# Nanobody mutations against a RelE/ParE family toxin

The target was a bacterial RelE/ParE family toxin from a type II toxin-antitoxin system.

Target sequence: MMRVLWSRRAQRDVRRILEFLRDRNPLAAVAVAESLVAAGNALARMPMRYPERGDGYREMVVSRYHYIVRYELLADPDDKKRLAVGILSVWHPAQDRL

Starting nanobody, numbered sequentially along the chain: QVQLVESGGGLVQAGGSLRLSCAASRRLSRIEAVAWFRQAPGKEREFVAKISIDDGSTTYGDSVKGRFTISRDNAEYLVYLQMDSLKPEDTAVYYCAARDAYNTSDDGNVYDYWGQGTQVTVSS

Co-folded model of the target and the binder:
């Protein structure tokens, strides 16, 4: 299993999504945020199953909610001989991309 | 794993201007923030300016506010420090530093990568 690292940007993205949704439906907001974190952490297994989209990153669609998780494979900072998964951002198709 | 290279230093008369560049070996998307520090002989390293890559926000040290401007280019590899109205007190070795996108420290003063520095000398 690969180690999963969440960038500070990706952590802020999930918080912004939670905050945006809380005004509309607090229970759905929590469920969405938990699902996004779980989906990102699940990339520890078989992270190469999603296609590269250029610039060395990959995109996973969280199909229930249509969020996109951008991630990469990088050298594990604690062991250069191993790969890790780095979560770069989380966004919705109605939002601007990076 | 990110290498930083400073350039643009040199000798300039008081009141003049210089533009420093910090070139990163990787796209700035792997970087949360870039900062400039400086160190004069016999003094401790001093914070000069910082830019957050995510939202572009900037912070300046009190001694340079209004005279220095930090920015980044659209190609996403370069960060600049524009230094105007230079004074002899600005003479120092200037260092570029970067915080990794995956840095987990809550201390915003922790930087993971450092350049070797470029000398700026302001003569009267």
């Amino acid at each position: 299993m690969m180690r999963v690292l969440w960038s500070r940007r990706a952590q802020r993205d999930v918080r912004r999504i939670l905050e945006f949704l809380r005004d509309r439906n607090p229970l759905a907001a929590v469920a969405v945020a938990e699902s996004l974190v779980a989906a990102g952490n699940a990339l520890a297994r078989m992270p190469m199953r999603y296609p590269e989209r250029g610039d060395g990153y990959r995109e996973m669609v969280v199909s229930r909610y249509h969020y996109i998780v951008r991630y990469e494979l990088l050298a594990d900072p604690d062991d250069k001989k191993r790969l890790a998964v780095g979560i770069l951002s989380v966004w919705h198709p109605a939002q601007d991309r990076l | 794993q990110v290498q930083l290279v400073e350039s643009g230093g040199g000798l300039v008369q008081a009141g003049g201007s210089l533009r420093l560049s910090c070139a990163a070996s990787r796209r700035l998307s792997r970087i949360e923030a870039v900062a400039w520090f400086r160190q004069a002989p016999g003094k401790e390293r001093e914070f000069v300016a910082k830019i957050s890559i995510d939202d572009g926000s900037t912070t300046y040290g009190d001694s340079v506010k209004g005279r220095f401007t930090i920015s980044r280019d659209n190609a996403e590899y370069l960060v600049y420090l524009q230094m105007d109205s230079l004074k002899p007190e600005d003479t120092a070795v200037y260092y570029c530093a970067a915080r990794d996108a995956y840095n987990t420290s809550d201390d915003g003063n922790v930087y993971d990568y450092w350049g070797q520095g470029t000398q700026v000398t302001v003569s009267s």

All structures and binding effects described here were predicted, not measured, and may be mistaken.

## Y102E

Y102E, in CDR3, scored far below the starting nanobody, which remained the working design. The binder's Tyr102 had rested against target residues Leu5, Trp6, Ser7, Leu74 and Gly86 and hydrogen-bonded to the toxin's Glu72. The mutant could not be placed reliably on the target. Glutamate probably suited this site poorly, as it took a ring away from a largely nonpolar patch and brought negative charge near Glu72.

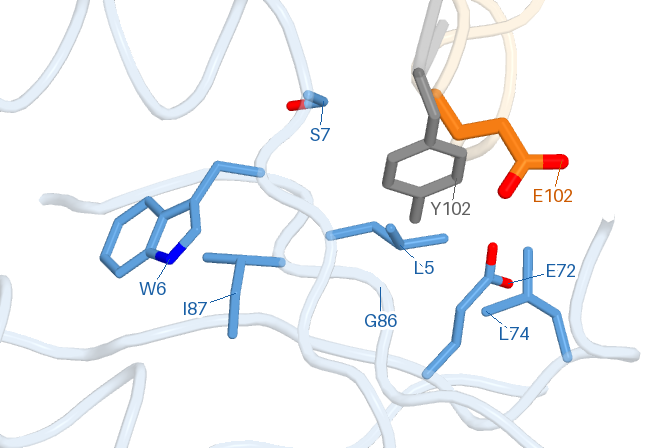
Y102E, with the old side chain in gray, the new one in orange and target residues, including Leu5, Trp6, Glu72 and Leu74, in blue. Each close-up shows one of several predicted models, with close polar atoms joined by dashes; the text goes by what most predictions agree on, which may be fewer bonds.

## A101N/S105W

The CDR3 mutant A101N/S105W underperformed in silico. The binder's Ala101 and Ser105 had both used their backbones to hydrogen-bond with target Arg8, and no dependable binding mode emerged once they were replaced. Larger side chains may have hindered the loop's close approach, although the effects of asparagine and tryptophan could not be separated.

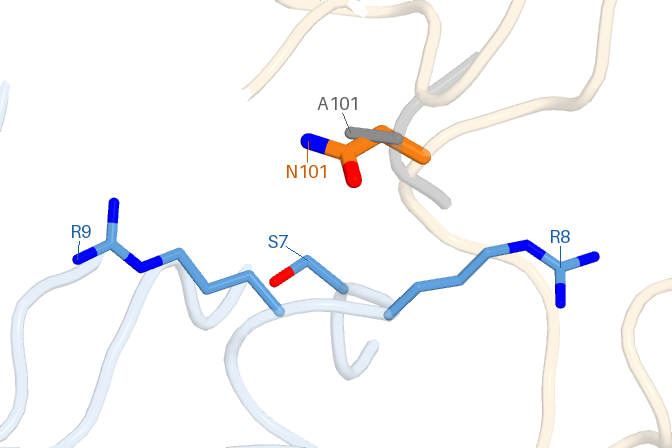
A101N beside target residues Ser7, Arg8 and Arg9.

## D54S/Y102R

D54S/Y102R was predicted to be severely damaging. In CDR2, Asp54 had lain against the toxin's Arg9 and formed salt bridges with Arg12 and Arg16 on the same helix. Serine removed the charge that matched this basic surface, while arginine replaced the well-packed ring of binder Tyr102. Either loss could have contributed, and the mutant's position on the target was uncertain.

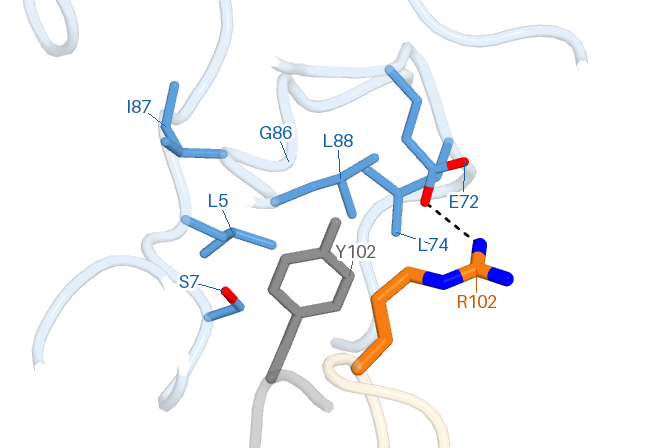
Y102R from the double mutant, with target Leu5, Glu72, Leu74 and Leu88.

## R27N/E32Y/Y102S/N103S

R27N/E32Y/Y102S/N103S came out far behind in the prediction. In CDR1, Arg27 had paired with target Asp55, and Glu32 with target Arg8 and Arg12. In CDR3, Tyr102 had packed extensively, whereas Asn103 only grazed target Arg8. The mutant gave up complementary charges and the ring at 102 together, and it yielded no trustworthy complex from which to apportion the cost.

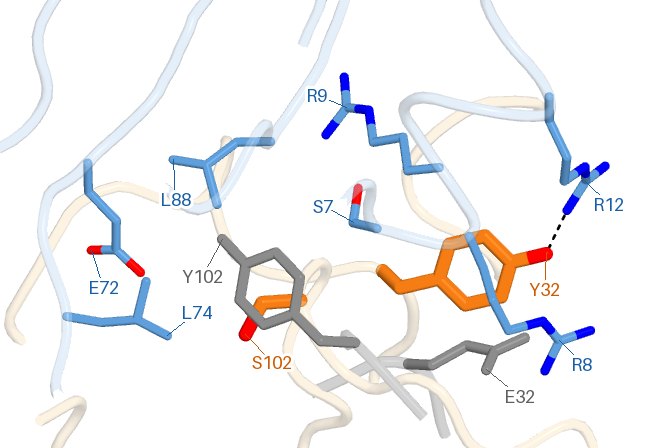
Y102S and E32Y among target residues Arg8, Arg12, Glu72 and Leu74.

## R30L/D54A

R30L/D54A scored below the working design. Arg30 in CDR1 had formed a salt bridge with Glu72 on a target strand, and Asp54 in CDR2 had engaged the toxin's helical arginines. Leucine and alanine offer neither charge nor side-chain hydrogen bonds, a plausible handicap against such polar partners, though the mutant's own contacts could not be established.

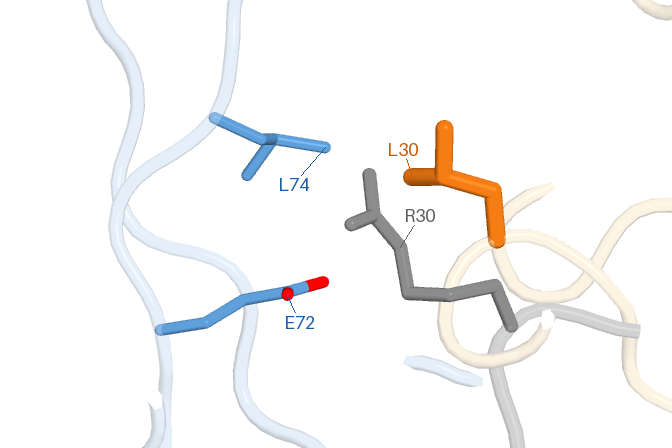
R30L next to target Glu72 and Leu74.

## S29T/R30K/D54G/N103R

S29T/R30K/D54G/N103R, spanning all three CDRs, underperformed in silico. The binder's Ser29 and Asn103 had only brushed target Leu88 and Arg8, respectively, while its Arg30 and Asp54 had made salt bridges. The mutant had no convincing placement. Removing an acid and adding an arginine near the toxin's basic helix may have been unfavorable, but no mutation was isolated.

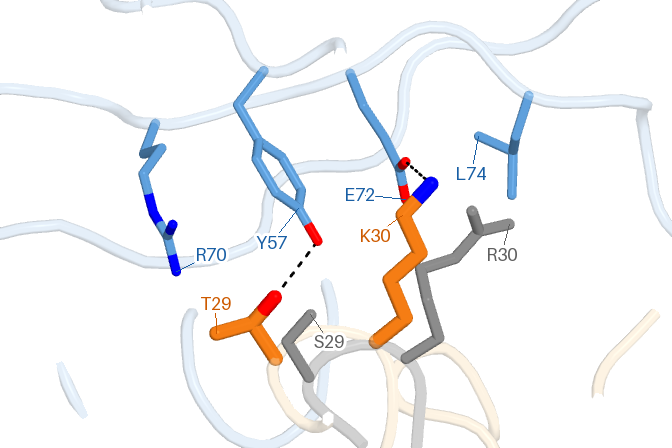
R30K and S29T near target Tyr57, Arg70, Glu72 and Leu74.

## Y102R

On its own, Y102R came out far behind in the prediction, and the nanobody no longer found a well-defined position. This mutation was thus enough for a large loss without D54S. A flexible, charged side chain apparently could not replace the tyrosine ring against target Leu5, Trp6 and Leu74, even with the toxin's Glu72 nearby as a possible partner.

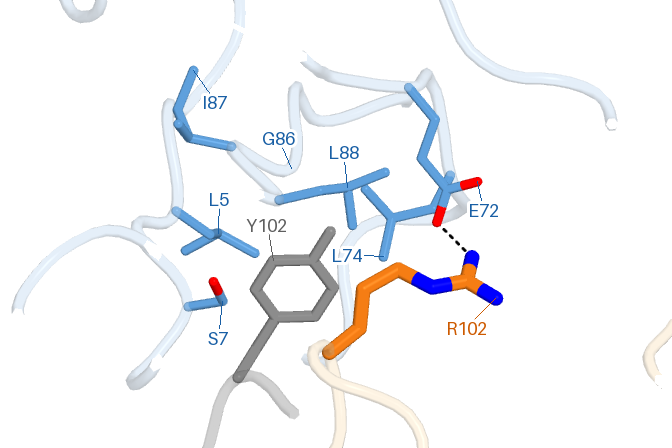
Y102R with target Leu5, Ser7, Glu72, Leu74 and Gly86.

## S29E/A101G

With S29E/A101G, the modelled interface improved greatly. Where Ser29 in CDR1 had hardly reached target Leu88, Glu29 packed against it, formed a salt bridge with target Arg70 and hydrogen-bonded to target Ser89. Gly101 in CDR3 kept the main-chain hydrogen bond to the toxin's Arg8, which also gained one from the backbone of binder Asn103.

Like charges drew close as well, with binder Arg27 near target Arg70 and binder Asp54 near target Asp13. Glutamate's reach and charge offered the most visible explanation for the gain, but glycine's flexibility may also have helped. This mutant became the working design.

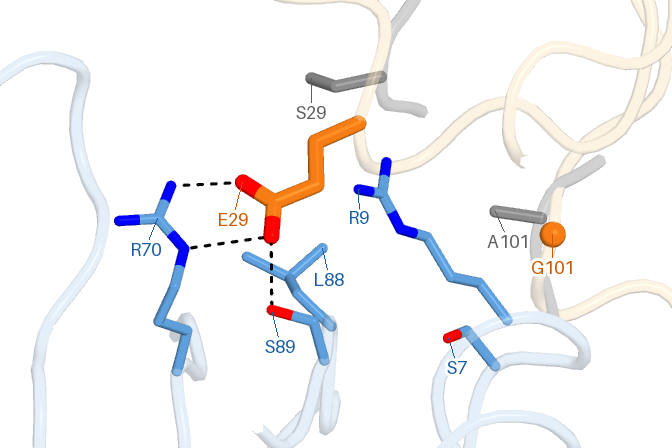
S29E and A101G with target Ser7, Arg9, Arg70, Leu88 and Ser89.

## S105T

S105T was predicted to be tolerated, scoring about level with the working design, and was not carried forward. Threonine at this CDR3 position made the same backbone hydrogen bond to target Arg8 as serine had. Because the contact ran through the main chain, an extra methyl group presumably mattered little.

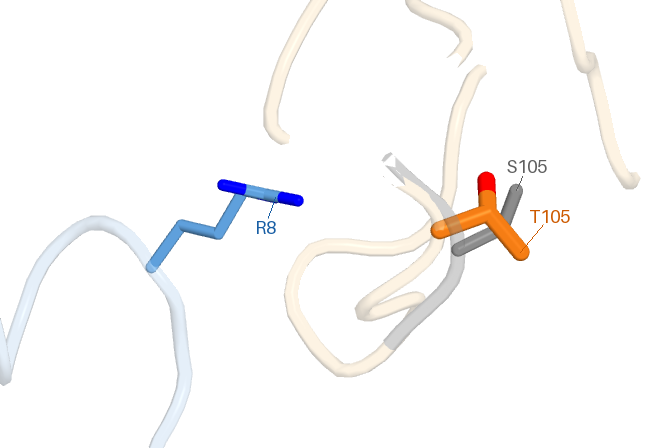
S105T beside target Arg8.

## D54G/S105K

The modelled interface deteriorated with D54G/S105K. The binder's Asp54 had been forming salt bridges with target Arg9, Arg12 and Arg16, whereas Gly54 retained only a glancing contact with Arg12. Lys105 in CDR3 preserved the backbone bond to target Arg8. The missing acid was the likelier cause, although lysine also added positive charge beside an already basic helix.

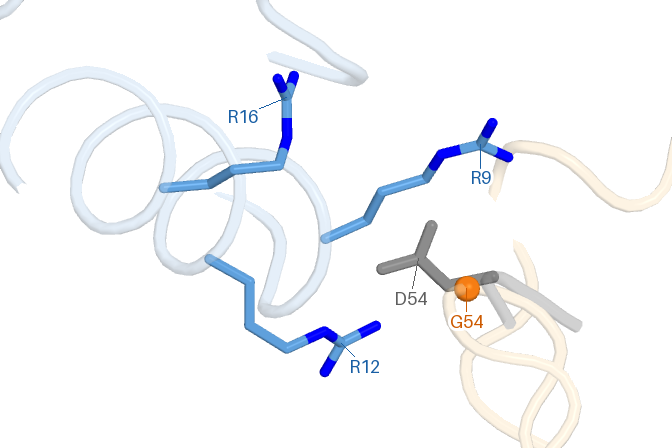
D54G facing target Arg9, Arg12 and Arg16.

## Y102H

Y102H scored far below the working design. Besides its packing, the binder's Tyr102 had been hydrogen-bonding to target Glu72 and to the backbone of target Gly86. No reliable complex was obtained with histidine. Although aromatic and polar, its smaller ring probably could not both cover the patch and reach those partners.

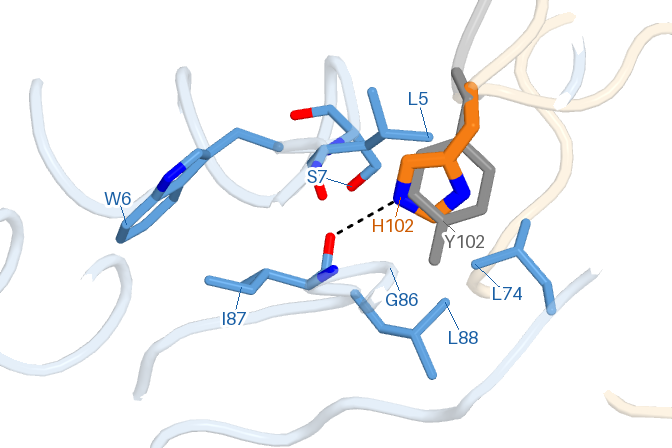
Y102H against target Leu5, Trp6, Leu74 and Gly86.

## R30K

R30K, in CDR1, was predicted to be highly damaging. Lys30 kept the salt bridge to target Glu72 but lacked arginine's packing against target Leu88. Nearby, the binder's Glu32 switched its salt bridge from the toxin's Arg12 to Arg8. These modest shifts did not readily explain so large a loss, but preserving the positive charge was evidently not enough.

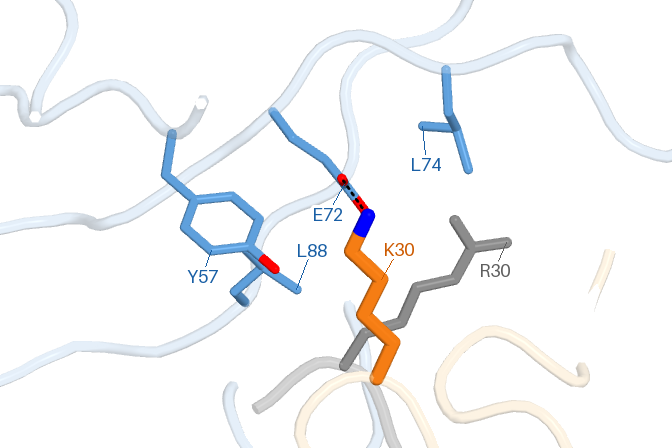
R30K with target Tyr57, Glu72, Leu74 and Leu88.

## E32V/Y102F

E32V/Y102F underperformed by a wide margin in silico. The binder's Val32 still touched target Arg8 but could not form a salt bridge with Arg12. Its Phe102 kept the ring's packing and extended it to target Ile87 and Leu88, yet lost the hydrogen bonds to target Glu72 and Gly86.

Elsewhere, binder Asp54 moved away from target Asp13 and lost its bridge to Arg16, and binder Asn103 lost its bond to target Arg8. Nonpolar contact seemed a poor substitute for polar interactions, though the missing hydroxyl's share remained unknown.

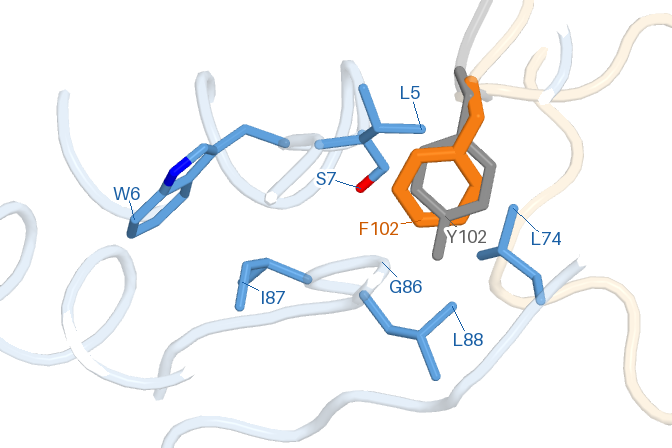
Y102F among target Leu5, Trp6, Leu74, Ile87 and Leu88.

## R30E/E32V/G101E/Y102V

R30E/E32V/G101E/Y102V came out behind in the prediction, with the nanobody sitting differently on the toxin. In CDR1, Glu30 paired with target Arg8 where Arg30 had paired with target Glu72, and Val32 made no lasting contact. In CDR3, Glu101 lay against target Arg8 and hydrogen-bonded with Arg9 and Arg12, while Val102 only skimmed target Arg12. The new acids appeared to favor the basic helix without making up for the lost strand contacts.

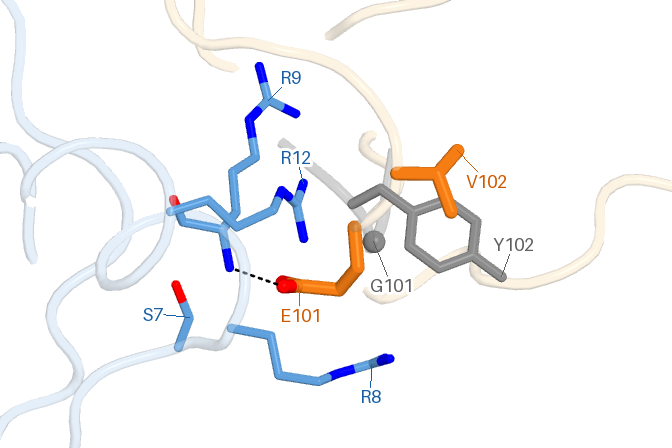
Y102V and G101E near target Ser7, Arg8, Arg9 and Arg12, with the old binder superimposed on the new pose.

## R27W/E29S

The CDR1 mutant R27W/E29S scored below the working design. Trp27 removed the positive charge near target Arg70 but found no stable partner. Back at serine, binder position 29 contacted and hydrogen-bonded to target Tyr57, giving up Arg70, Leu88 and Ser89. This was consistent with a useful role for Glu29, although the bulky tryptophan may have had its own cost.

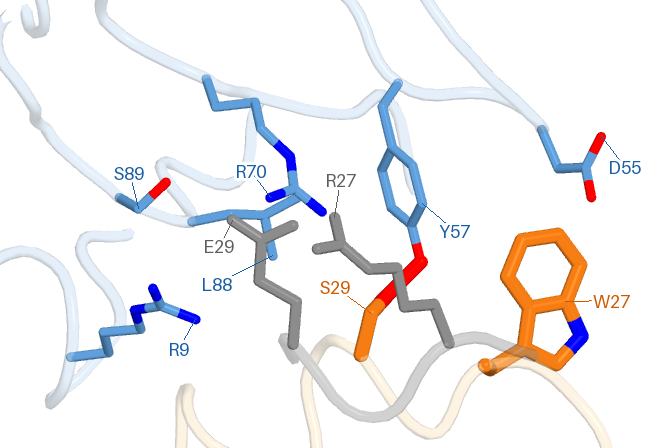
E29S and R27W with target Asp55, Tyr57, Arg70, Leu88 and Ser89.

## R27I

R27I outperformed the working design in silico and was carried forward. Arg27 in CDR1 had sat near the like-charged target Arg70, whereas Ile27 packed against Tyr57 in a target loop. The binder's framework residue Tyr77 gained packing against target Asp55, while its Glu29 lost packing against target Leu88. The benefit probably came from relieving repulsion with a side chain that also fitted the neighboring aromatic ring.

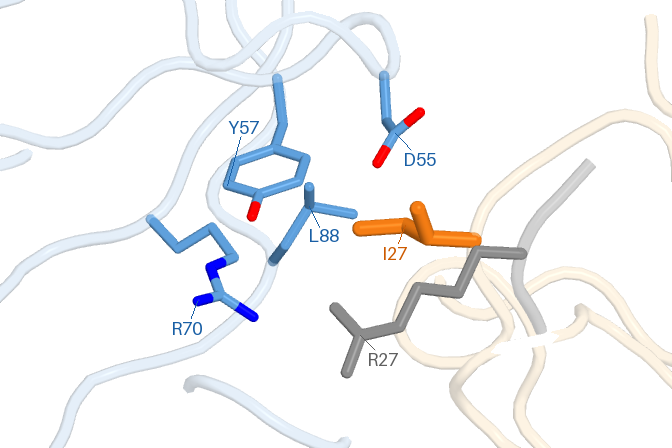
R27I near target Asp55, Tyr57, Arg70 and Leu88.

## R30S/I31F/S52D/D54E

R30S/I31F/S52D/D54E was predicted to be advantageous and became the working design. In CDR1, Ser30 hydrogen-bonded to target Glu72 in place of arginine's salt bridge. In CDR2, Glu54 maintained the bridges to target Arg9, Arg12 and Arg16 and remained close to target Asp13. Binder positions 31 and 52 made no persistent target contact before or after.

Elsewhere in the binder, Glu29 regained its packing against target Leu88, Asp106 gained a salt bridge with target Arg8, and Arg99 was no longer close to that arginine. Binder Tyr77 shifted its hydrogen bond to the backbone of target Asp55, and binder Tyr102 lost its bond to target Gly86. A more negative surface may have suited the basic helix, but no single mutation could be credited.

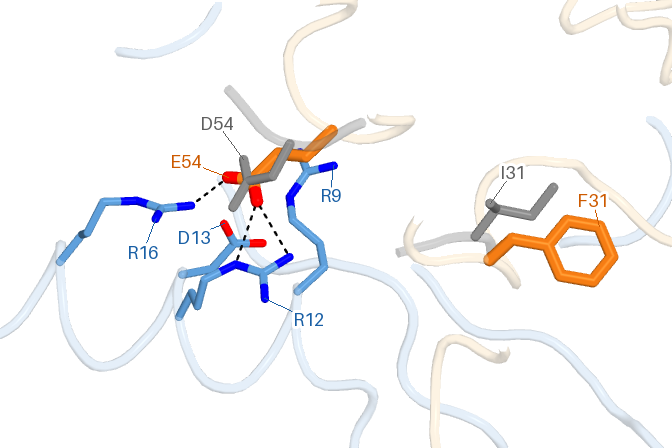
D54E and I31F with target Arg9, Arg12, Asp13 and Arg16.

## R26Y/I27V/E32G/S105R

R26Y/I27V/E32G/S105R came out far behind in the prediction and could not be positioned with any certainty. The binder's Arg26 and Ser105 had made only marginal contact with target Leu74 and Arg8, respectively. Its Ile27 had packed against target Tyr57, and its Glu32 had bridged to target Arg12. Deleting that acid while adding arginine near the basic helix was a plausible cause, though the mutations at 26 and 27 may have contributed.

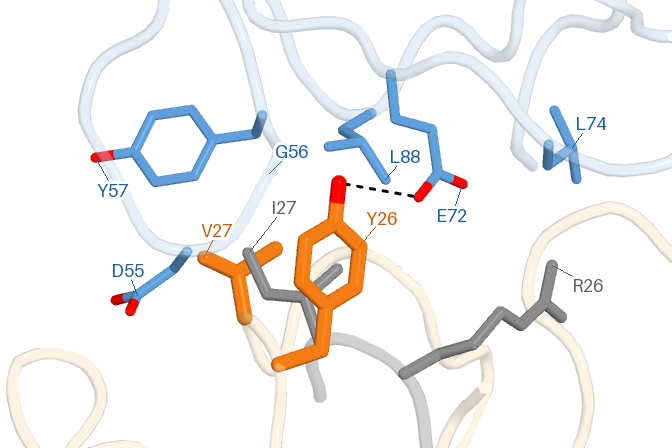
I27V and R26Y near target Asp55, Tyr57, Glu72 and Leu74.

## R27I/S29E/R30S/I31F/S52D/D54E/A101G

The best design overall combined S29E/A101G, R27I and R30S/I31F/S52D/D54E. It scored far above the starting nanobody, and its interface was predicted with confidence.

Final sequence: QVQLVESGGGLVQAGGSLRLSCAASRILESFEAVAWFRQAPGKEREFVAKIDIEDGSTTYGDSVKGRFTISRDNAEYLVYLQMDSLKPEDTAVYYCAARDGYNTSDDGNVYDYWGQGTQVTVSS

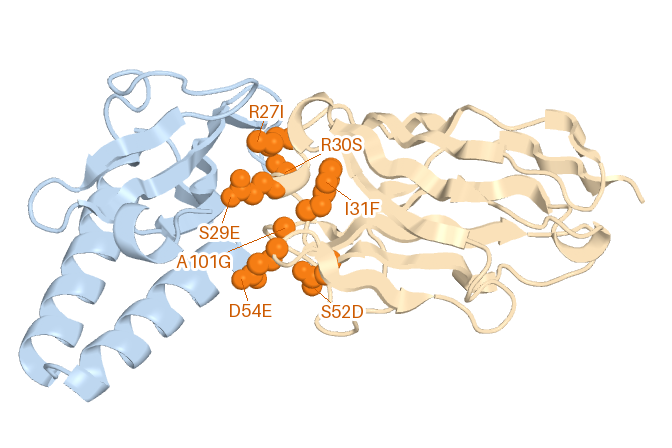
The whole final complex, with the target in pale blue, the binder in pale orange and side chains that differ from the start as orange spheres.

## What the predictions favored against this toxin

The predictions favored tyrosine at binder position 102, its ring against target Leu5, Trp6, Ser7, Leu74 and Gly86 and its hydroxyl bonded to Glu72. Every mutant that replaced it fell behind, and glutamate, arginine and histidine each did so heavily on their own. Small residues at binder positions 101 and 105 were compatible with CDR3 backbone bonds to target Arg8, made in the final design by Gly101 and Thr104.

Acidic side chains were preferred opposite the toxin's arginines: binder Glu29 at target Arg70, Glu32 at target Arg12, Asp106 at target Arg8, and aspartate or glutamate at 54 facing target Arg9, Arg12 and Arg16. With Glu29 present, isoleucine was favored over arginine at binder position 27, beside target Tyr57. Binder position 30, facing target Glu72, followed no simple charge rule, since arginine served, as did serine alongside other mutations, while lysine scored far lower.

The predictions argued against replacing the binder's Tyr102, against combinations that stripped the acids from positions 29, 32 or 54, and against assuming that a chemically similar residue would be harmless.